# Side-chain edits to a minibinder against a STAS domain-containing protein

The target is a STAS domain-containing protein from a Leptospiraceae bacterium.

Target sequence: MAINNLKVDEFEVETTLNKSVLELKFRGSIHAANPEEFMQPFFDDIINEALSRKLSLKCDFVELEYMNSASIPPLIHLLRQLAENEINGDFIYDSSRKVQTASFRALDVIARKSDYTNVKGV

Starting binder sequence: SERRRKKREIKRELERILEEAYELFIKEFLKRLKKKKKNGESKEELEKEFKDFIKQLYRFNESFLKYLDED

The predicted pose of the binder on its target:
């Protein structure tokens, strides 16, 4: 299946294929009470596409202004899926945003258990 | 063993990070709740949002700790 962009309320993810890198650019804010309902199916599609086309993943969160605590478990699952399927995945985030930094530092602990995943503040 | 010592250090590091995250999420939630109360949201709606927030924090915490409790 072709991968589409995601847009829910003020939250959006723009997908771009650049050679063998599938780039996801996150924007807006996530305030939904149960964001897994749209994030999890979207990430499942991303993983399936990367497997079928042998892509690596770049997740750019720099323009994501806020994400609530409920949005983090889907990101943990994504990191686990990348590692388990041996898909290279790079997350980048804006380290000047305090809540984002705390969350991504925690995600970095998960990512460091695998050579396939990386989380970096800019 | 070195492997077990490293695992304990990673877990303690994560726990400290999660405590920082809790404080920041709580602070941002209370700020948002106060604004909604000022904008006329009902007591029942504010109570539901608070209950949802507590569930979200529980899921956040559990998702990290379950992952790190794996062998």
């Amino acid at each position: 299946m072709a991968i589409n962009n995601l847009k829910v309320d003020e939250f959006e993810v723009e997908t771009t294929l650049n050679k063998s890198v599938l780039e996801l650019k996150f924007r807006g804010s996530i305030h939904a009470a149960n964001p897994e309902e749209f994030m999890q199916p979207f990430f499942d599609d991303i993983i399936n596409e990367a497997l079928s086309r042998k892509l690596s993943l770049k997740c750019d969160f720099v323009e994501l202004e806020y994400m609530n605590s409920a949005s983090i478990p889907p990101l943990i699952h994504l990191l686990r899926q990348l590692a388990e399927n041996e898909i290279n995945g790079d997350f980048i985030y804006d380290s000047s945003r305090k809540v984002q930094t705390a969350s991504f530092r925690a995600l970095d602990v998960i990512a460091r258990k695998s050579d396939y995943t990386n989380v970096k503040g800019v | 063993s070195e492997r077990r010592r490293k695992k304990r250090e990673i877990k303690r590091e994560l726990e400290r990070i999660l405590e920082e995250a809790y404080e920041l999420f709580i602070k941002e939630f209370l700020k948002r709740l106060k604004k909604k109360k000022k904008n006329g949201e009902s007591k029942e709606e504010l109570e539901k949002e608070f209950k949802d927030f507590i569930k979200q924090l529980y899921r956040f915490n559990e998702s990290f700790l379950k992952y790190l409790d794996e062998d």

All structures and binding outcomes described here come from computation, not experiment.

## 1. Ile17→Trp and Leu24→Lys

Together, these edits to the binder's first helix are expected to enhance affinity. Trp17 keeps isoleucine's contacts with target Arg105 and Ala106 and extends to Ala102, while Lys24 retains target Val99 but loses Lys98. A broad ring plausibly suits the space left by small alanines, although neither edit is tested alone. This design becomes the parent.

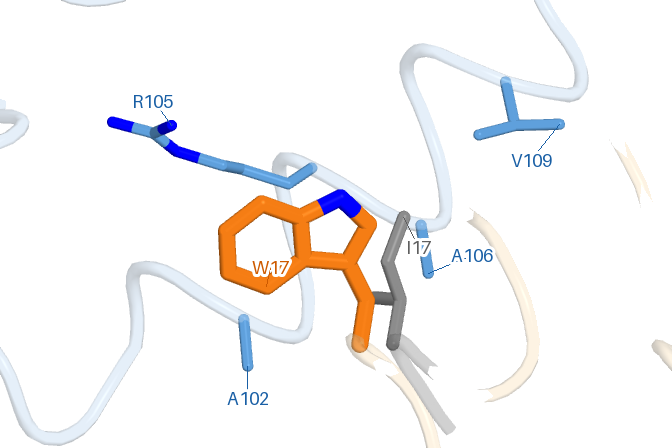
Ile17→Trp beside Ala102, Arg105, Ala106 and Val109, with the old side chain gray, the new one orange and target residues blue. In every panel, a dashed line is a polar contact in that particular model; the text follows the consensus of the predictions, so the two can differ.

## 2. Phe53→His and Phe64→Leu

This pair is expected to reduce affinity sharply, and the binder can no longer be placed reliably. In the parent, Phe53 has no lasting target contact, whereas Phe64, on the second helix, rests against target Ile72, Ile76, Ala106 and Ile110. Leucine may underfill that hydrophobic patch. The parent is kept.

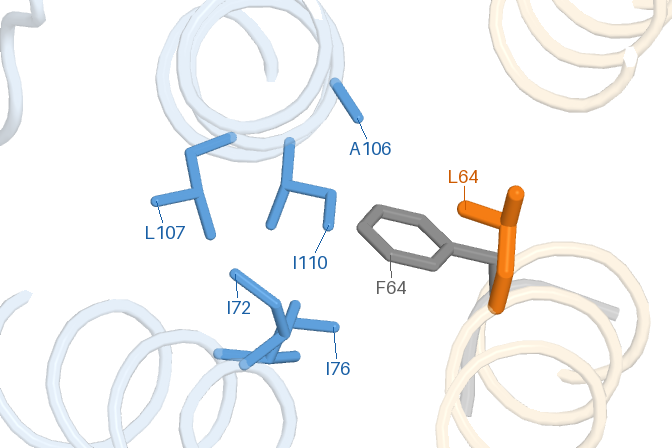
Phe64→Leu with target Ile72, Ile76, Ala106, Leu107 and Ile110.

## 3. Lys24→Phe, Gln56→Ser and Phe64→Trp

A large reduction in affinity is expected. Phe24 adds a contact with target Tyr66, but the short Ser56 loses glutamine's hydrogen bond to the target's Ala33 backbone. Trp64 exchanges target Ile72 for Leu107. The missing bond, a poorer ring fit or both could be responsible, and the edits are dropped.

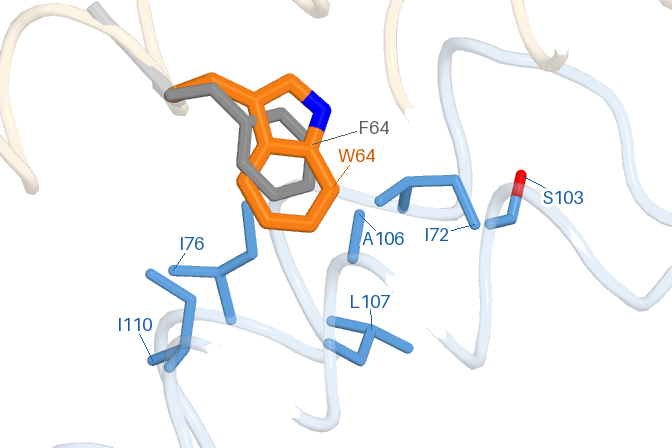
Phe64→Trp among target Ile72, Ile76, Ala106, Leu107 and Ile110.

## 4. Ile10→Met, Glu19→Lys and Glu28→Tyr

The combination is expected to enhance affinity. Glu28 touched only target Tyr66; Tyr28 also lies against Val99 and His31 and hydrogen-bonds to the latter. A ring with a polar tip seems well matched to these mixed loop residues. Met10 settles against target Val109, which isoleucine only grazed, so the credit may be shared. Position 19 stays clear of the target.

Elsewhere, binder Gln56 gains a backbone hydrogen bond with target Ser69, while target Arg80 loses its salt bridge to binder Glu70 and now lies near the like-charged binder Lys66. This design is the new parent.

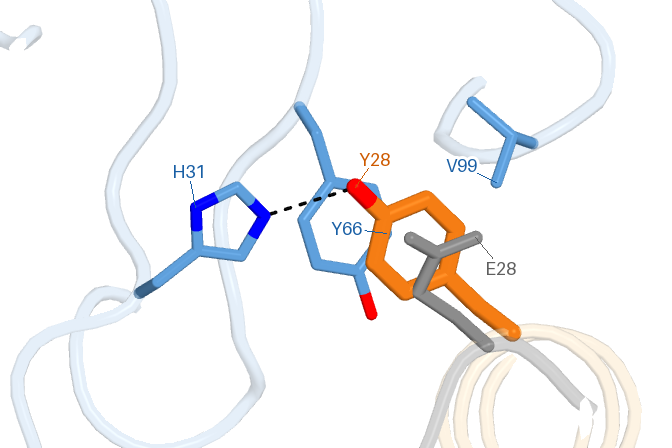
Glu28→Tyr beside target His31, Tyr66 and Val99.

## 5. Phe25→Gln and Arg59→Asn

These edits are expected to reduce affinity greatly and are discarded. Phe25 lay against target Asn68 and Ser69; Gln25 hydrogen-bonds to target Tyr66 and the Met67 and Ser69 backbone. Asn59 merely brushes target Pro73, giving up arginine's hydrogen bonds to Ala33 and Asn34 and its salt bridge with Glu36. The new bonds apparently cannot replace the ring and the long, charged side chain.

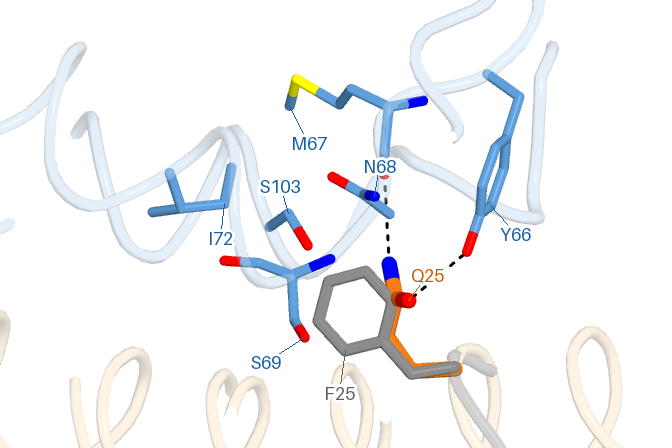
Phe25→Gln beside target Tyr66, Met67, Asn68 and Ser69.

## 6. Glu15→Leu and Phe25→Gln

Expected affinity falls steeply, so the parent stands. Neither residue at position 15 engages the target, which directs suspicion to Gln25. It forms the same hydrogen bonds as before, but binder Tyr28 no longer rests against target His31, and binder Gln56 loses its bond to target Ala33. The phenyl ring may help seat its neighbours.

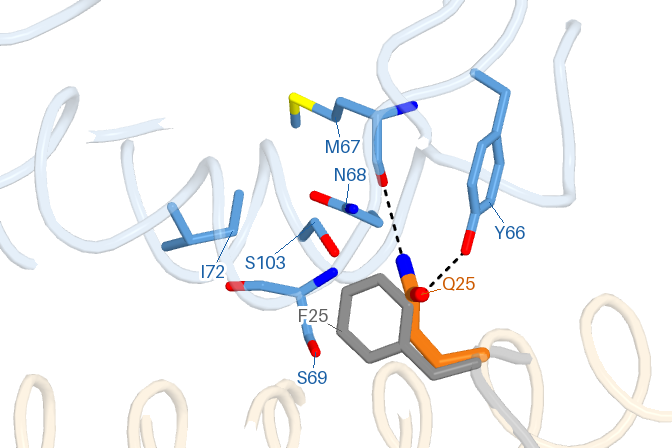
Phe25→Gln with target Tyr66, Met67, Asn68 and Ser69.

## 7. Arg8→Ala, Trp17→Glu and Leu68→Val

The three edits are expected to reduce affinity substantially and are not retained. The binder docks differently: Glu17 leaves tryptophan's site to hydrogen-bond with target Ser69, and Val68, previously a noncontacting position, grazes target Ala102. Position 8 remains outside the interface. These contacts do not reveal which edit causes the move.

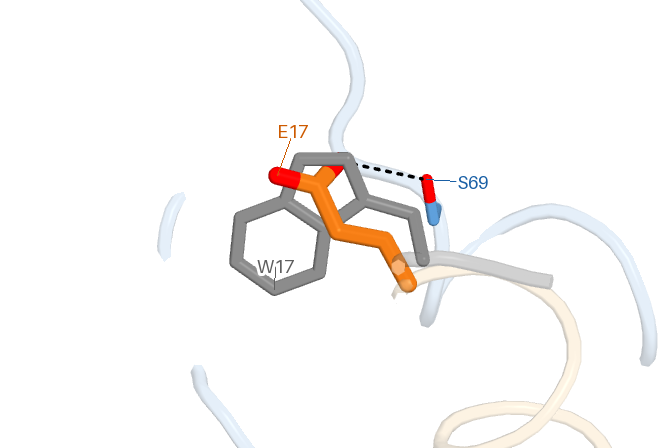
Trp17→Glu with target Ser69, the old binder laid onto the new pose.

## 8. Leu14→Ala and Tyr67→Phe

Here the edits are expected to reduce affinity, and the parent remains. Ala14 keeps target Val109 but loses Ala106. Phe67 gains target Ile76 and Arg80, yet the binder shifts and its Phe64 parts from target Ile72. Trimming leucine or removing the hydroxyl may disturb the fit along the target's helices.

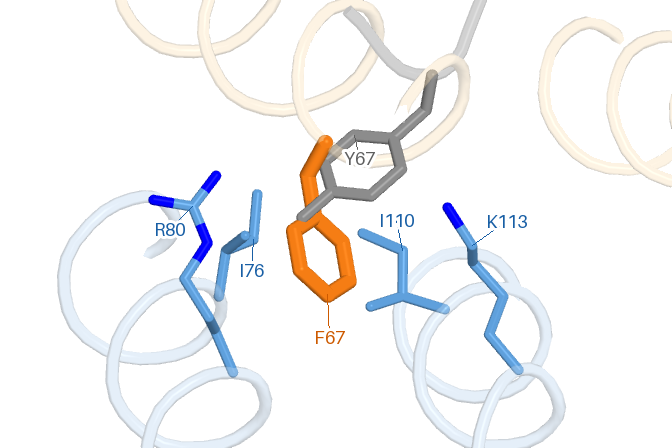
Tyr67→Phe with target Ile76, Arg80, Ile110 and Lys113, the old binder laid onto the new pose.

## 9. Trp17→Gln and Arg59→Ile

A severe reduction in affinity is expected, with no dependable binding arrangement. Gln17 removes the ring from target Ala102, Arg105 and Ala106. Ile59 can supply neither arginine's hydrogen bonds nor its charge pairing with target Glu36, a plausible cost echoing step 5. Neither edit is kept.

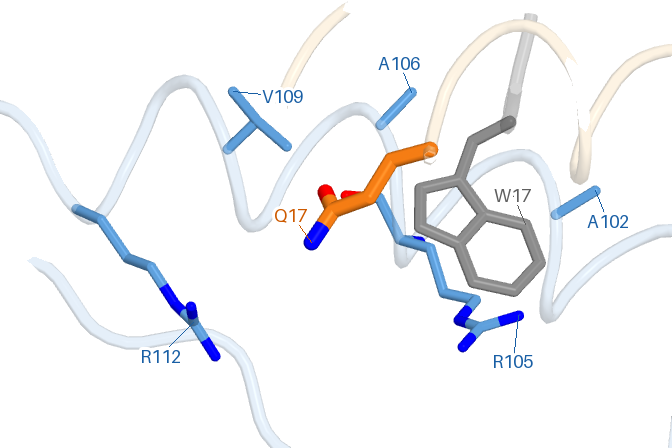
Trp17→Gln near target Ala102, Arg105, Ala106 and Val109.

## 10. Trp17→Glu, Phe25→Gln and Tyr58→Lys

This set is expected to reduce affinity markedly and is put aside. Glu17 holds target Arg105 and Ala106 but not Ala102, and position 58 has no regular contact before or after. Gln25 again substitutes hydrogen bonds to target Tyr66 and Met67 for an aromatic surface, the feature shared with steps 5 and 6.

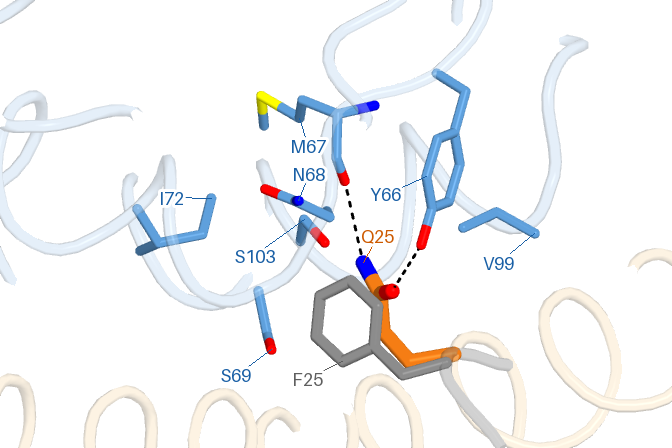
Phe25→Gln near target Tyr66, Met67, Asn68 and Ser69.

## 11. Trp17→Glu, Lys27→Glu and Phe53→His

Affinity is expected to stay about the same, and the parent is retained. Glu17 again loses target Ala102 while keeping Arg105 and Ala106; positions 27 and 53 stay off the target. Tryptophan is therefore dispensable in this setting, perhaps because glutamate is comfortable near arginine. The tolerance of His53 also points toward Leu64 as the problem in step 2, although the parent differs.

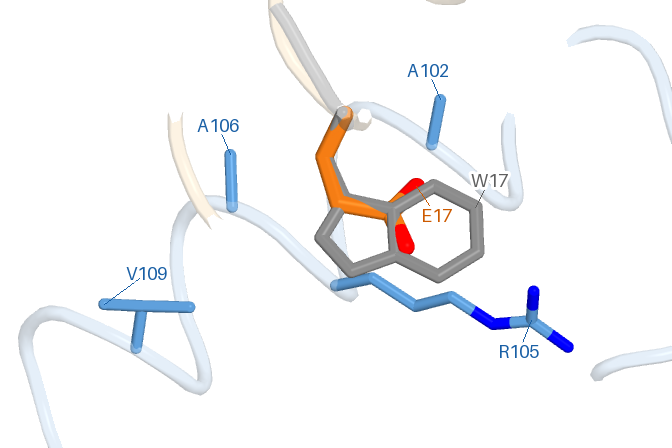
Trp17→Glu beside target Ala102, Arg105, Ala106 and Val109.

## 12. Trp17→Glu, Phe25→Gln and Lys66→Asp

The expected result is a large reduction in affinity, so none of the edits is adopted. Asp66 turns a like-charge encounter with target Arg80 into a salt bridge, and Glu17 sits as in step 11. Gln25 again bonds to the target's Tyr66 and Met67 while binder Tyr28 loosens against target His31. The improved charge pairing seems unable to offset losing Phe25.

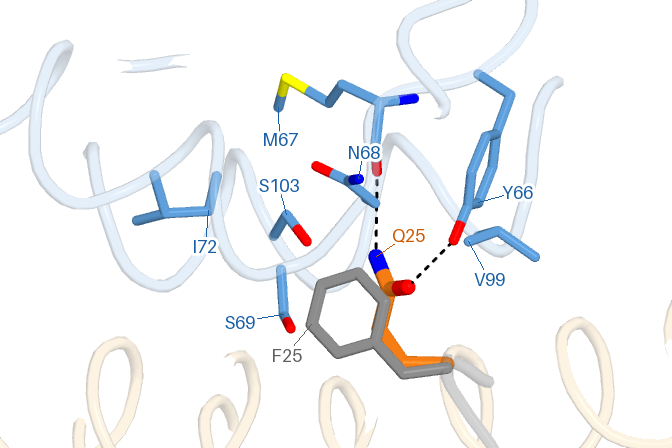
Phe25→Gln alongside target Tyr66, Met67, Asn68 and Ser69.

## 13. Tyr28→Met, Gln56→Thr and Arg59→Met

These edits are expected to reduce affinity drastically, leaving the binder's position uncertain. The replaced residues all hydrogen-bond to the target's His31–Asn34 loop. Methionine cannot reproduce those bonds and threonine probably falls short, although the individual costs are inseparable. The parent carries on.

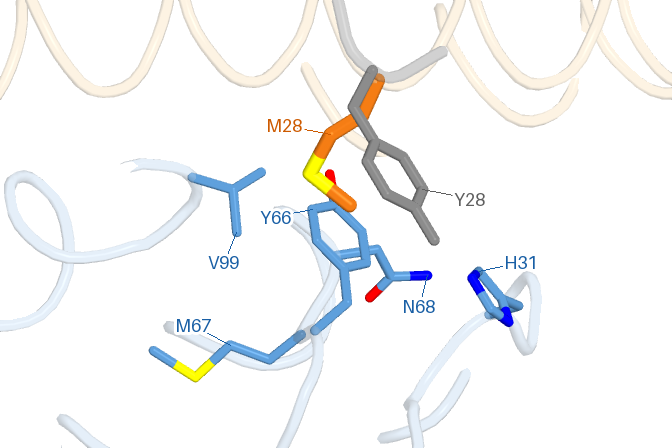
Tyr28→Met with target His31, Tyr66 and Val99, the variant laid onto the parent's pose.

## 14. Glu13→Met and Phe25→Gly

Affinity is expected to drop heavily, and the pair is rejected. Met13 keeps target Val109 but forfeits the salt bridge with Arg112. Gly25 gives up target Asn68 and Ser69 and scarcely reaches Tyr66, while binder Tyr28 and Gln56 lose their hydrogen bonds to the target. This supports a seating role for Phe25, though glycine may also destabilize the helix.

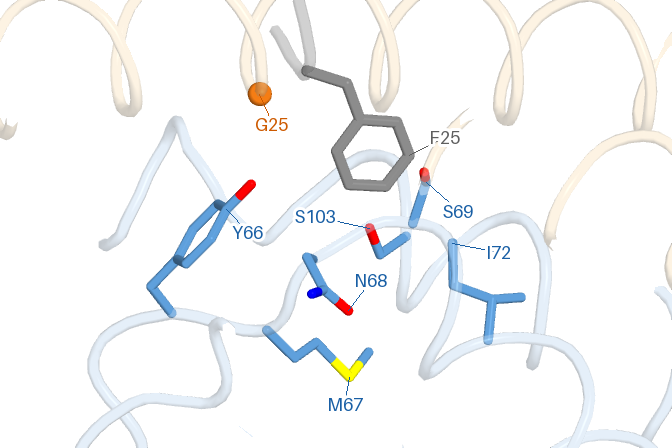
Phe25→Gly beside target Tyr66, Met67, Asn68 and Ser69.

## 15. Glu13→Phe, Leu14→Phe and Tyr28→Trp

The larger side chains are expected to reduce affinity and are not carried forward. The binder adopts another orientation, with both phenylalanines away from the target and Trp28 against target Glu36, Gln40 and His77 instead of His31, Tyr66 and Val99. The original site may not accommodate so much added bulk.

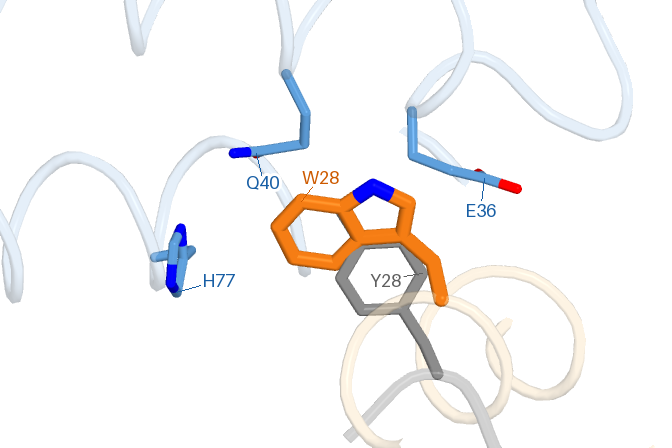
Tyr28→Trp with target Glu36, Gln40 and His77, the old binder laid onto the new pose.

## 16. Phe25→Tyr, Arg32→Leu and Gln56→Arg

A major reduction in affinity is expected, and no trustworthy complex emerges. Leu32 cannot make arginine's hydrogen bond to target His31. Tyr25 and Arg56 may crowd the region around target Ser69, but without a reliable structure this is conjecture. The parent is unchanged.

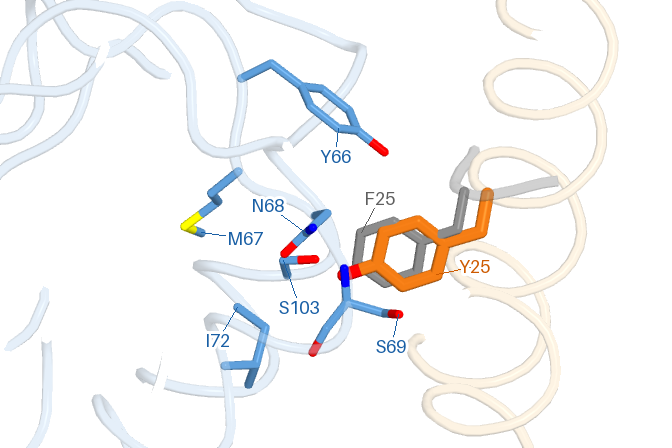
Phe25→Tyr with target Tyr66, Asn68 and Ser69, the variant laid onto the parent's pose.

## 17. Met10→Leu, Tyr28→His and Gln56→Leu

This trio is expected to reduce affinity strongly, again without a well-defined placement. Leu56 lacks the amide that bonded to the target's Ala33 backbone, and His28 has less reach than the tyrosine spanning target His31, Tyr66 and Val99. Either could matter, as could altering position 10 beside target Val109. All are dropped.

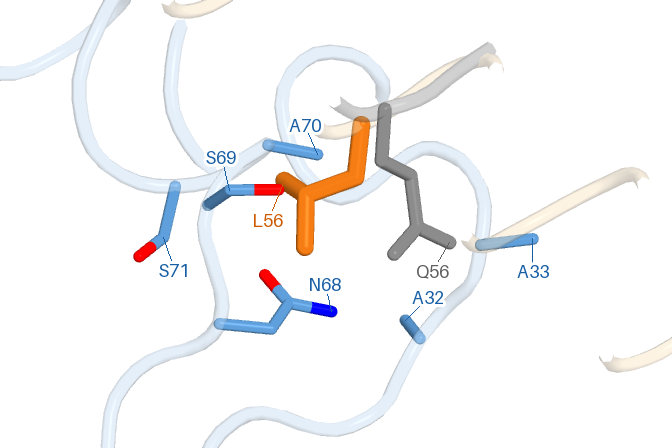
Gln56→Leu with target Ala33, Ser69 and Ala70, the variant laid onto the parent's pose.

## 18. Trp17→Glu, Glu23→Lys and Arg32→Lys

Reduced affinity is expected, and the parent stays. Glu17 keeps the contacts it had in step 11, and position 23 does not engage the target. Lys32, however, loses arginine's contact with target His31, including the hydrogen bond. It is the likeliest cause, suggesting that positive charge alone cannot replace the flat guanidinium group.

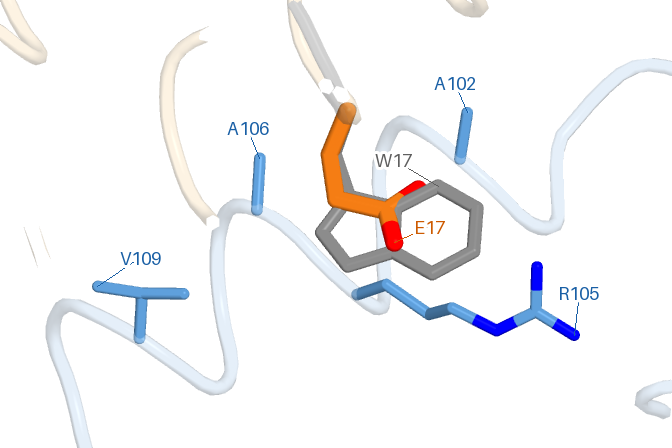
Trp17→Glu near target Ala102, Arg105, Ala106 and Val109.

## What the predictions favor

The best design comes from step 4 and carries Ile10→Met, Ile17→Trp, Glu19→Lys, Leu24→Lys and Glu28→Tyr. Its interface is confidently modelled, and its expected affinity is far above that of the starting binder.

Final binder sequence: SERRRKKREMKRELERWLKEAYEKFIKYFLKRLKKKKKNGESKEELEKEFKDFIKQLYRFNESFLKYLDED

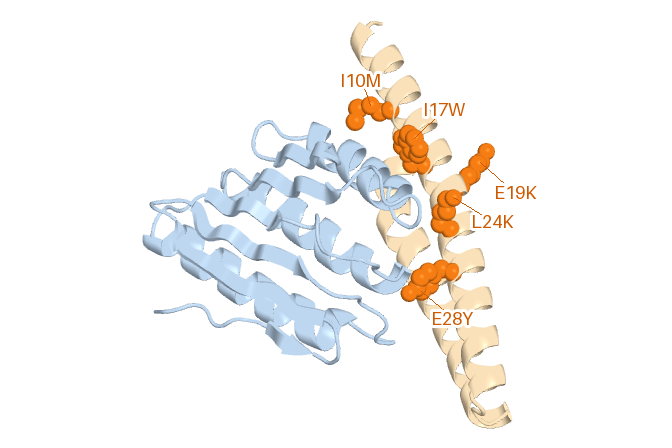
The final complex, with the target pale blue, the binder pale orange and side chains that differ from the start as orange spheres.

Because edits came in groups, individual preferences remain inferences. Along the target's helices, the predictions favor well-fitted hydrophobic side chains: binder Phe64 against target Ile72, Ile76, Ala106 and Ile110, and binder Met10 and Leu14 against target Val109. Binder Glu13 adds a salt bridge to target Arg112. Position 17 is more permissive, with tryptophan covering more surface but glutamate tolerated in one combination.

Around the target's loops, they favor aromatic rings and long polar side chains. Binder Phe25 meets target Asn68 and Ser69, while binder Tyr28 bridges target His31, Tyr66 and Val99. Binder Arg32, Gln56 and Arg59 hydrogen-bond to target His31, Ala33 and Asn34, with Arg59 also pairing with target Glu36.

The predictions disfavor replacing Phe25, even to gain hydrogen bonds, resizing Phe64, and sacrificing the reach or bonding groups at binder positions 28, 32, 56 and 59.